# Mutating a minibinder against antirestriction protein ArdA

Target, ArdA from Xanthomonadaceae: MCGPSFVWRFPMTRILLSVRAAGAEDSRHDQKWVEVADADVIRRTIAQSLGGSHQEGAQDWCVLAYEGLPDFGPHPDLDELLAWLDAVDEYGPAFEALWATGAFGRVLQAAEAFADSYQGTYADAASWASHTLALLGHRIDAQTDLDAYARASVAKGRVRLMPAVDGGIHVFWND

Starting binder: MKMSSKSARKRFLHLIRDFREEFEEGKIPRLNYEEVLKAITNMMDYLGFTEEEIDELLFEVENDPEFSFLFKRAKR

The predicted pose of the binder on its target:
Amino acid sequence: MCGPSFVWRFPMTRILLSVRAAGAEDSRHDQKWVEVADADVIRRTIAQSLGGSHQEGAQDWCVLAYEGLPDFGPHPDLDELLAWLDAVDEYGPAFEALWATGAFGRVLQAAEAFADSYQGTYADAASWASHTLALLGHRIDAQTDLDAYARASVAKGRVRLMPAVDGGIHVFWND
Amino acid sequence: MKMSSKSARKRFLHLIRDFREEFEEGKIPRLNYEEVLKAITNMMDYLGFTEEEIDELLFEVENDPEFSFLFKRAKR
Repeated sequence: MCGPSFVWRFPMTRILLSVRAAGAEDSRHDQKWVEVADADVIRRTIAQSLGGSHQEGAQDWCVLAYEGLPDFGPHPDLDELLAWLDAVDEYGPAFEALWATGAFGRVLQAAEAFADSYQGTYADAASWASHTLALLGHRIDAQTDLDAYARASVAKGRVRLMPAVDGGIHVFWND
Repeated sequence: MKMSSKSARKRFLHLIRDFREEFEEGKIPRLNYEEVLKAITNMMDYLGFTEEEIDELLFEVENDPEFSFLFKRAKR
């Protein structure tokens, strides 16, 4: 079955824009889904609906929904949406997990923290411990309690383990 | 996005701190200076550091009082 080649099919990444219609005498807004591919295209779409070169106001447009990316609120910085997509494209699901902690206000900050601290993604804590102990020069044998090593590492604050969607874990160094 | 020189340095410092702690706790076999250097270099190579980054970071580690004892020649 060649279904696995289609498991990488990407969810549609788009936002539901609500924009004040040009020439509207009431507070009529046009709503449409727009793909998140180019921030300048989105900006031009907004400007065209508003009737040309407008100074942007919060009441003139908003994002009502996000599909394929996190909720950045009703008035996102559009460049941040693209930066987030670029970061996920480069770093994968582990970056999504890091972002979802809510610890970062800007994608650049999260990307820097990711680059500083990401160790890898492992099938489980024991797999991480086995790899780490070997890297650090430990001799591992049948008596080595790998899960205990992982729990101790977390308890000491050396690392943080985050659930991966596929059932594994993403591992990050703590400062 | 590619890892910056700053991020490479930070990952190295995390790894060497972990190594030092395990070494001082007696969980890593007693190593001489050359074996310590080789172990640290292999760890950095595994993490994808360039030879230039390795040279620069090893110089900093050897001159840091917290880590310098790992690189001193054996005393009699």

Every structure and effect described here rests on a computed prediction of the interface, not on measurement.

## Ile28 to Leu

The binder's Ile28, in a loop, rests against target His138. Is leucine here affinity-enhancing, affinity-reducing or affinity-neutral?

Affinity-neutral, as predicted, so the starting design remains the template. Leu28 also meets His138, suggesting that either hydrophobic shape fits.

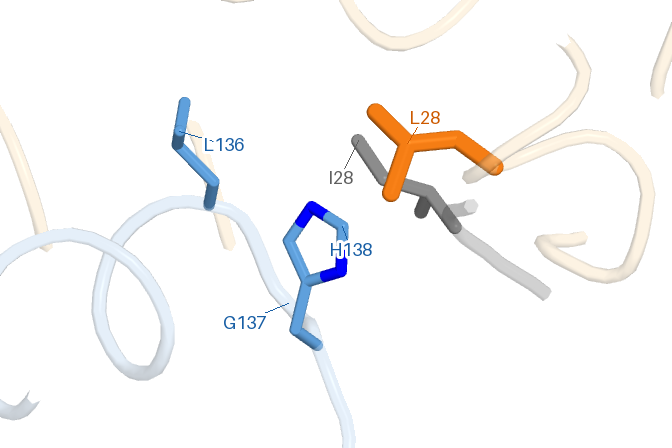
Ile28 to Leu near target His138, with the old side chain gray, the new one orange and target residues blue. The close-ups each come from a single predicted structure, whose polar contacts are dashed; some don't hold up in repeat predictions, and the text doesn't count them.

## Phe19 to Ser

Phe19, on the binder's first helix, packs against target Leu136. Does serine improve binding, or is it a liability?

It's a severe predicted liability, and the candidate has no reliable placement on the target. Small, polar serine probably cannot replace the ring's hydrophobic contact.

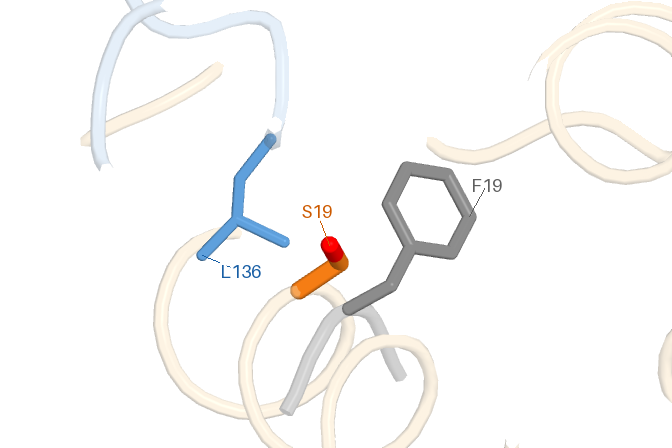
Phe19 to Ser, laid onto the template's pose beside target Leu136.

## Leu15 to Tyr, Asp18 to Asn, Pro29 to Ser, Leu47 to Asp

Binder Leu15 contacts target Leu135 and Trp173, while Asp18 engages Leu136, Arg158 and Trp173. Binder Pro29 and Leu47 graze Gly137 and Trp173, respectively. Does this candidate represent an improvement?

No, a large predicted regression, with no dependable pose. Disturbed packing around Trp173 is plausible, but no single mutation can be blamed.

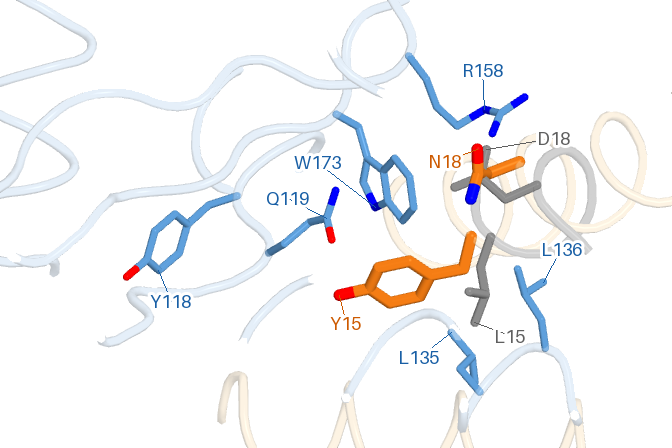
Asp18 to Asn and Leu15 to Tyr near target Leu135, Leu136, Arg158 and Trp173.

## Leu47 to Met

Leu47, on the binder's second helix, only brushes target Trp173. Would dropping the methionine candidate mean missing a better binder?

No, drop it; predicted binding declines. Met47 makes the same faint contact, so the contacts leave the loss unexplained.

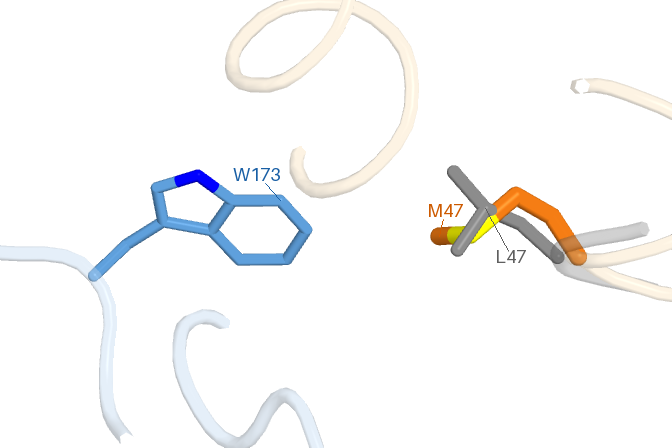
Leu47 to Met beside target Trp173.

## Met43 to Val

Binder Met43, on the second helix, lies against target Leu135 and Leu136. How would you rate valine here?

Very harmful, most likely: no convincing complex is predicted. Valine may be too short to reach the leucines, and its branched shape suits helices less well.

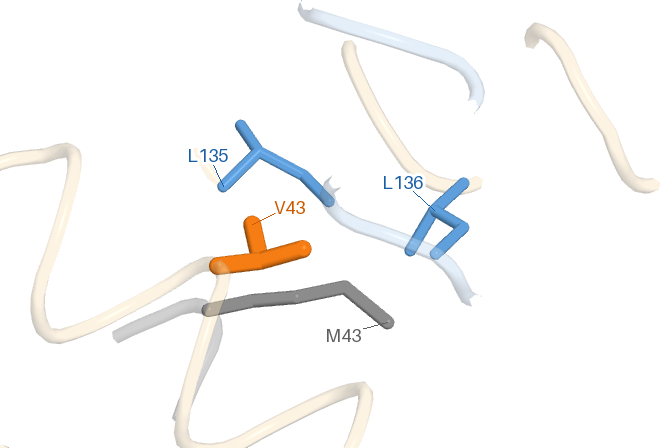
Met43 to Val with target Leu135 and Leu136.

## Lys2 to Asn, Arg11 to Phe, Glu21 to Tyr, Lys27 to Glu

Binder Lys2 skims target Glu90 and Tyr91, and Arg11 contacts Asp116, Trp173 and the Tyr118 backbone. Binder Glu21 pairs with Arg158, while Lys27 touches His138 near Lys156. Is this set affinity-enhancing, affinity-reducing or affinity-neutral?

Strongly affinity-reducing in the prediction, which finds no settled pose. Lost polar contacts may contribute, though the mutations' effects cannot be separated.

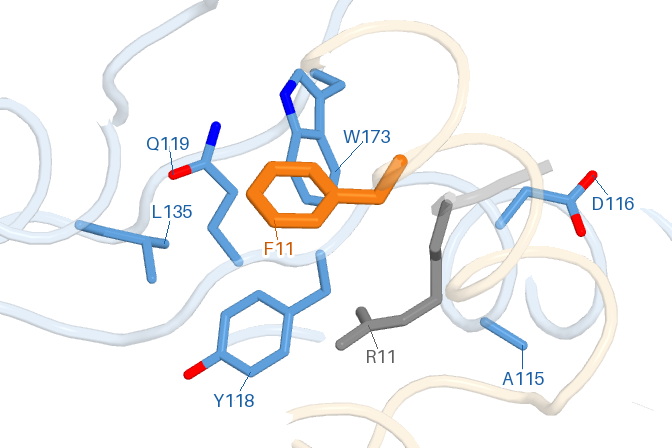
Arg11 to Phe, laid onto the template's pose near target Asp116, Tyr118 and Trp173.

## Asp18 to Ala

Binder Asp18, on the first helix, forms a salt bridge with target Arg158, hydrogen-bonds to Trp173 and touches Leu136. Does alanine improve binding, or is it a liability?

It improves predicted binding, and this candidate becomes the template. Ala18 rests against Arg158 without either polar bond. Perhaps those bonds do not repay the cost of stripping water from aspartate.

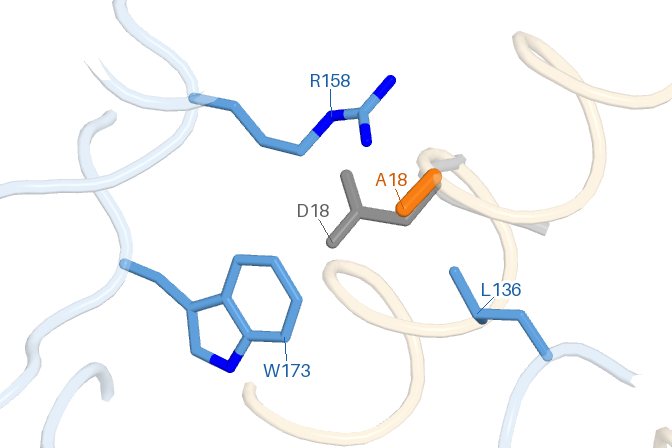
Asp18 to Ala among target Leu136, Arg158 and Trp173.

## Glu22 to Asp

One helical turn along, binder Glu22 hydrogen-bonds to target His138 and Tyr149 and pairs with Arg158. Does aspartate represent an improvement?

Yes, a predicted improvement, and it is carried forward. Asp22 keeps these interactions and adds packing against His138; elsewhere, binder Tyr46 trades a hydrogen bond to the target's Gln119 backbone for one to His131. The shorter acid may fit this polar site more snugly.

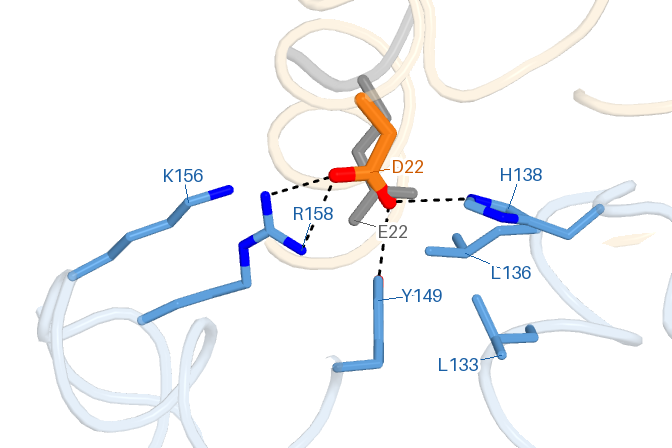
Glu22 to Asp with target His138, Tyr149 and Arg158.

## Asp22 to Trp

The template's Asp22 now links target His138, Tyr149 and Arg158. Would discarding the tryptophan candidate mean missing a better binder?

No, discard it; computed binding falls sharply. Trp22 lies against target Leu133 and Tyr149, but the position's hydrogen bonds and salt bridge vanish. Bulk seems a poor substitute for that network.

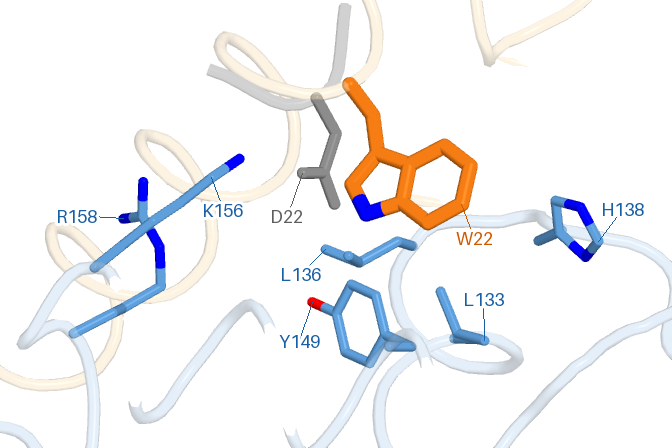
Asp22 to Trp near target Leu133, His138, Tyr149 and Arg158.

## Lys10 to Glu, Arg11 to Ile, Asp22 to Glu, Met43 to Tyr

Binder Lys10 touches target Asp116, and Arg11 bonds to the Ala115 and Tyr118 backbones. Binder Asp22 holds its polar network, and Met43 meets Leu136. How would you rate this combination?

Very harmful, by prediction, with no trustworthy pose. Restoring Glu22 undoes an earlier gain and Glu10 may repel Asp116, but each mutation's share is unknown.

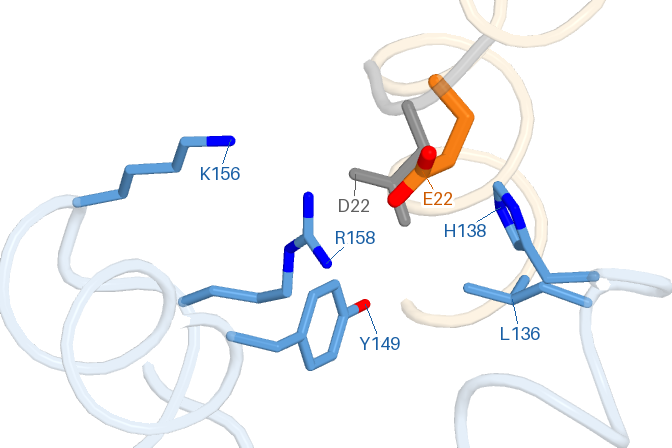
Asp22 to Glu beside target His138, Tyr149 and Arg158.

## Lys27 to Leu

The binder's loop residue Lys27 sits near another positive charge, target Lys156. Is leucine affinity-enhancing, affinity-reducing or affinity-neutral?

Affinity-neutral, as modelled, so the template stands. Leu27 just grazes target His138. The repulsion it removes is probably weak, perhaps screened by water.

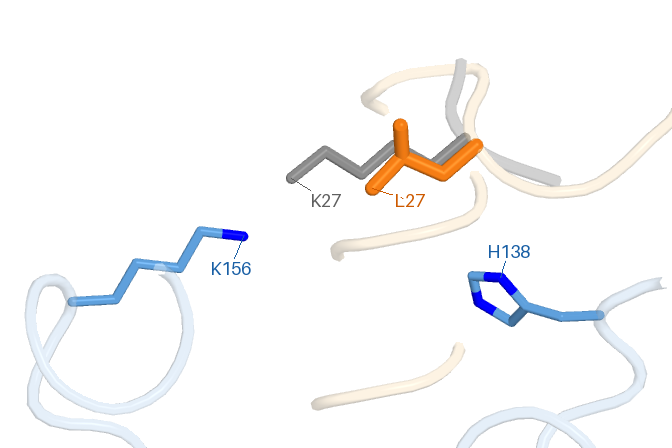
Lys27 to Leu with target His138 and Lys156.

## Lys27 to His

Binder Lys27, still near target Lys156, now becomes a mostly uncharged histidine. Does this improve binding, or is it a liability?

Neither; it's predicted to be neutral and is not retained. His27 makes only glancing contact with target His138, again suggesting that this side chain contributes little.

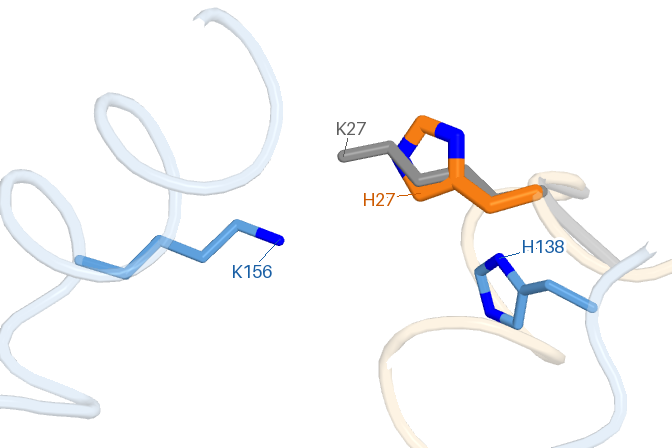
Lys27 to His with target His138 and Lys156.

## Ser7 to Arg, Phe19 to Tyr, Glu21 to Tyr, Ile28 to Tyr

Binder Ser7 contacts target Ala115 and Asp116, while Phe19, Glu21 and Ile28 meet target Leu136, Arg158 and His138, respectively. Is this candidate an improvement?

No, a steep predicted regression that leaves the binder's placement uncertain. Every replacement is larger, so crowding is possible, but no culprit is isolated.

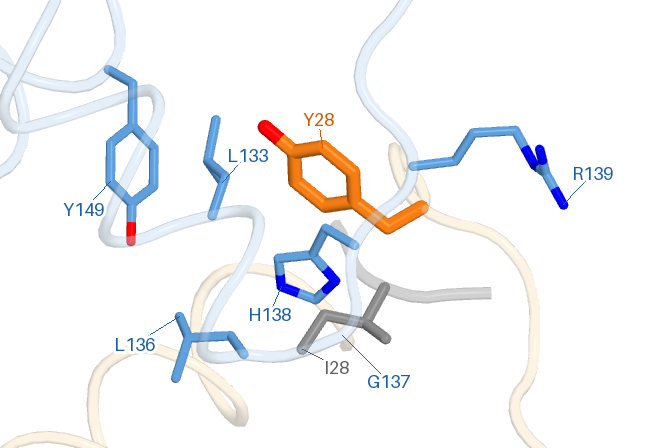
Ile28 to Tyr near target Leu136, His138 and Tyr149.

## Lys6 to Phe, Arg11 to Glu, Lys27 to Ile, Tyr46 to Trp

In the binder, Lys6 has no lasting partner, Arg11 bonds to the target backbone, Lys27 neighbours target Lys156, and Tyr46 contacts target His131 and Leu135. Would dropping this candidate mean missing a better binder?

No, drop it; modelled binding declines. Glu11 bonds to target Trp173 and Ile27 touches His138, while Phe6 stays unengaged. Trp46 keeps its packing but lacks the His131 hydrogen bond, and binder Ser7 loses Ala115 and Asp116. Those losses may outweigh the gains.

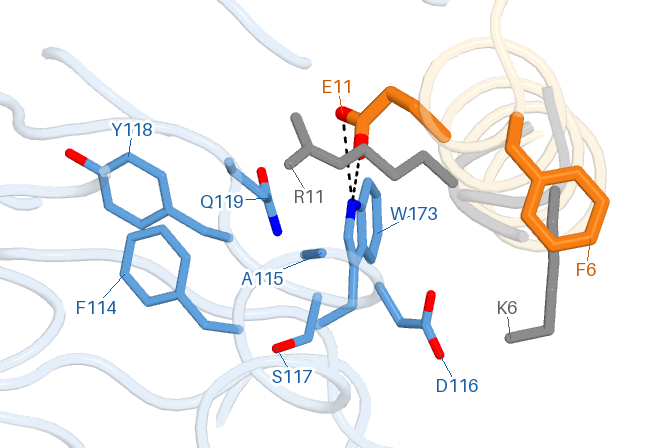
Arg11 to Glu and Lys6 to Phe, with target Ala115, Asp116 and Trp173.

## Arg11 to His, Glu21 to Ser, Ile28 to Leu, Ala39 to Ile

Binder Arg11 bonds to the target's Ala115 and Tyr118 backbones, Glu21 pairs with Arg158, and Ile28 touches His138. Ala39, on the second helix, has no steady partner. How would you rate this set?

Beneficial, the prediction suggests, and it becomes the template. His11 nestles against target Asp116, Ser117, Tyr118 and Trp173, hydrogen-bonding to Trp173 and the Ala115 and Asp116 backbones. Ser21 bonds to Arg158, Leu28 keeps His138, and Ile39 reaches target Leu136 and Gly137. The added packing may explain the gain, but credit belongs to the whole set.

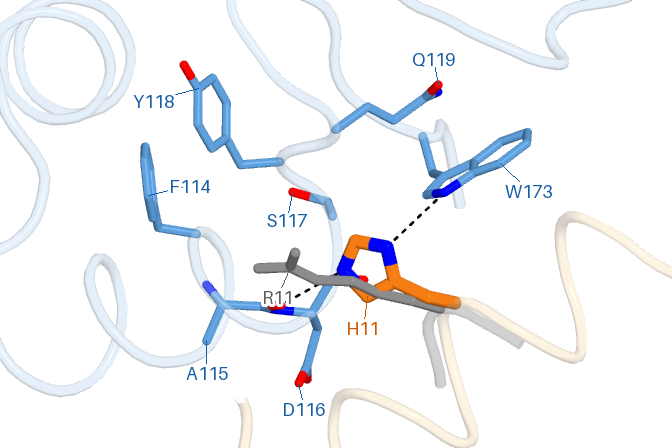
Arg11 to His among target Ala115, Asp116, Tyr118 and Trp173.

## Ala18 to Glu

Binder Ala18 now touches target Leu136 and Arg158. Is glutamate affinity-enhancing, affinity-reducing or affinity-neutral?

Affinity-neutral, as computed, so alanine stays. Glu18 gains a salt bridge to Arg158 and contact with target Trp173, but binder Ser21 and Asp22 lose their bonds to Arg158, and Asp22 its bond to Tyr149. Competition for the arginine may cancel the benefit.

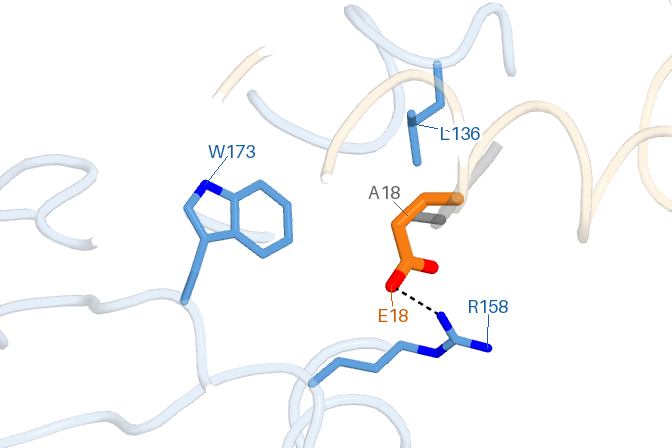
Ala18 to Glu with target Leu136, Arg158 and Trp173.

## Ser7 to Arg, Asp22 to Gln, Ile39 to Gln, Asn42 to Tyr

Binder Ser7 bonds to target Asp116, and Asp22 to His138, Tyr149 and Arg158. Binder Ile39 covers Leu136 and Gly137, while Asn42 skims Leu135. Do these mutations improve binding, or are they a liability?

They're a predicted liability. Arg7 pairs with Asp116, Gln39 bonds to the Leu135 backbone and Tyr42 leans on Leu135. However, Gln22 lacks the Arg158 salt bridge and Tyr149 hydrogen bond, and binder Met43 loses Leu136, which together may cost more.

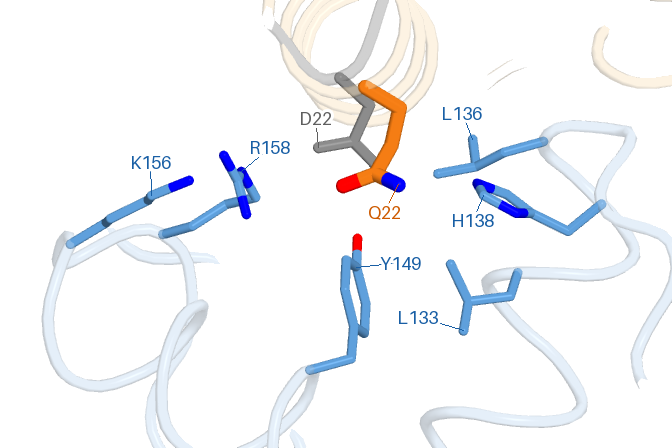
Asp22 to Gln near target His138, Tyr149 and Arg158.

## Met1 to Gln

Met1, at the binder's tip, brushes target Tyr91, Phe114 and Tyr118. Does glutamine represent an improvement?

No; predicted binding is neither better nor worse, and methionine stays. Gln1 makes no persistent contact, suggesting that this end matters little.

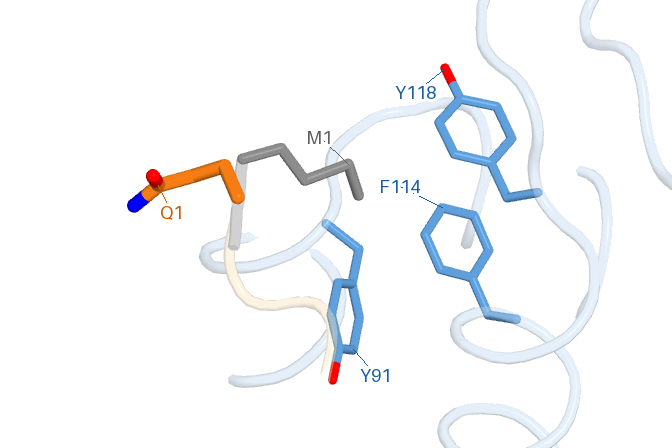
Met1 to Gln with target Tyr91, Phe114 and Tyr118.

## What this target wants from a binder

The best design carries Arg11 to His, Asp18 to Ala, Glu21 to Ser, Glu22 to Asp, Ile28 to Leu and Ala39 to Ile. It is predicted to bind far better than the start, with a confidently modelled interface.

Its sequence: MKMSSKSARKHFLHLIRAFRSDFEEGKLPRLNYEEVLKIITNMMDYLGFTEEEIDELLFEVENDPEFSFLFKRAKR

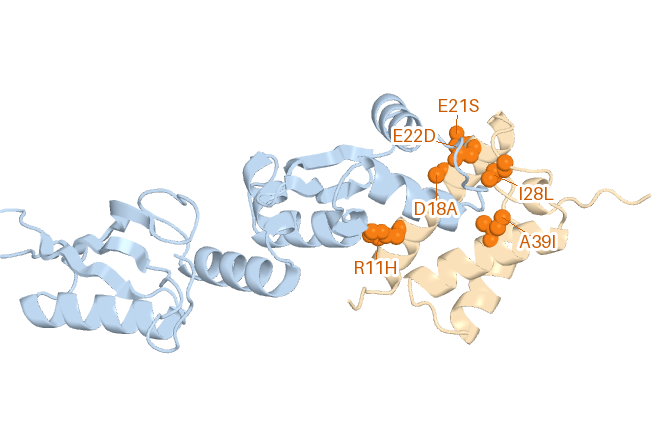
The final complex, with the target pale blue, the binder pale orange and side chains that differ from the start as orange spheres.

The predictions favor a short acid at binder position 22, facing target His138, Tyr149 and Arg158. At nearby position 18, alanine beats aspartate, and glutamate offers no advantage over alanine.

They also favor hydrophobic cover for target Leu135 and Leu136, supplied by binder Phe19, Ile39, Met43 and Tyr46. Binder His11, His14 and Leu15 lie against target Trp173, while Ser7 and Lys10 give Asp116 polar partners. His11, Ser21 and Ile39 are supported only as part of a group.

Binder positions 1, 27 and 28 tolerate the single mutations tried, without gain. The predictions argue against serine at 19, valine at 43, methionine at 47 and trading the acid at 22 for a bulky ring.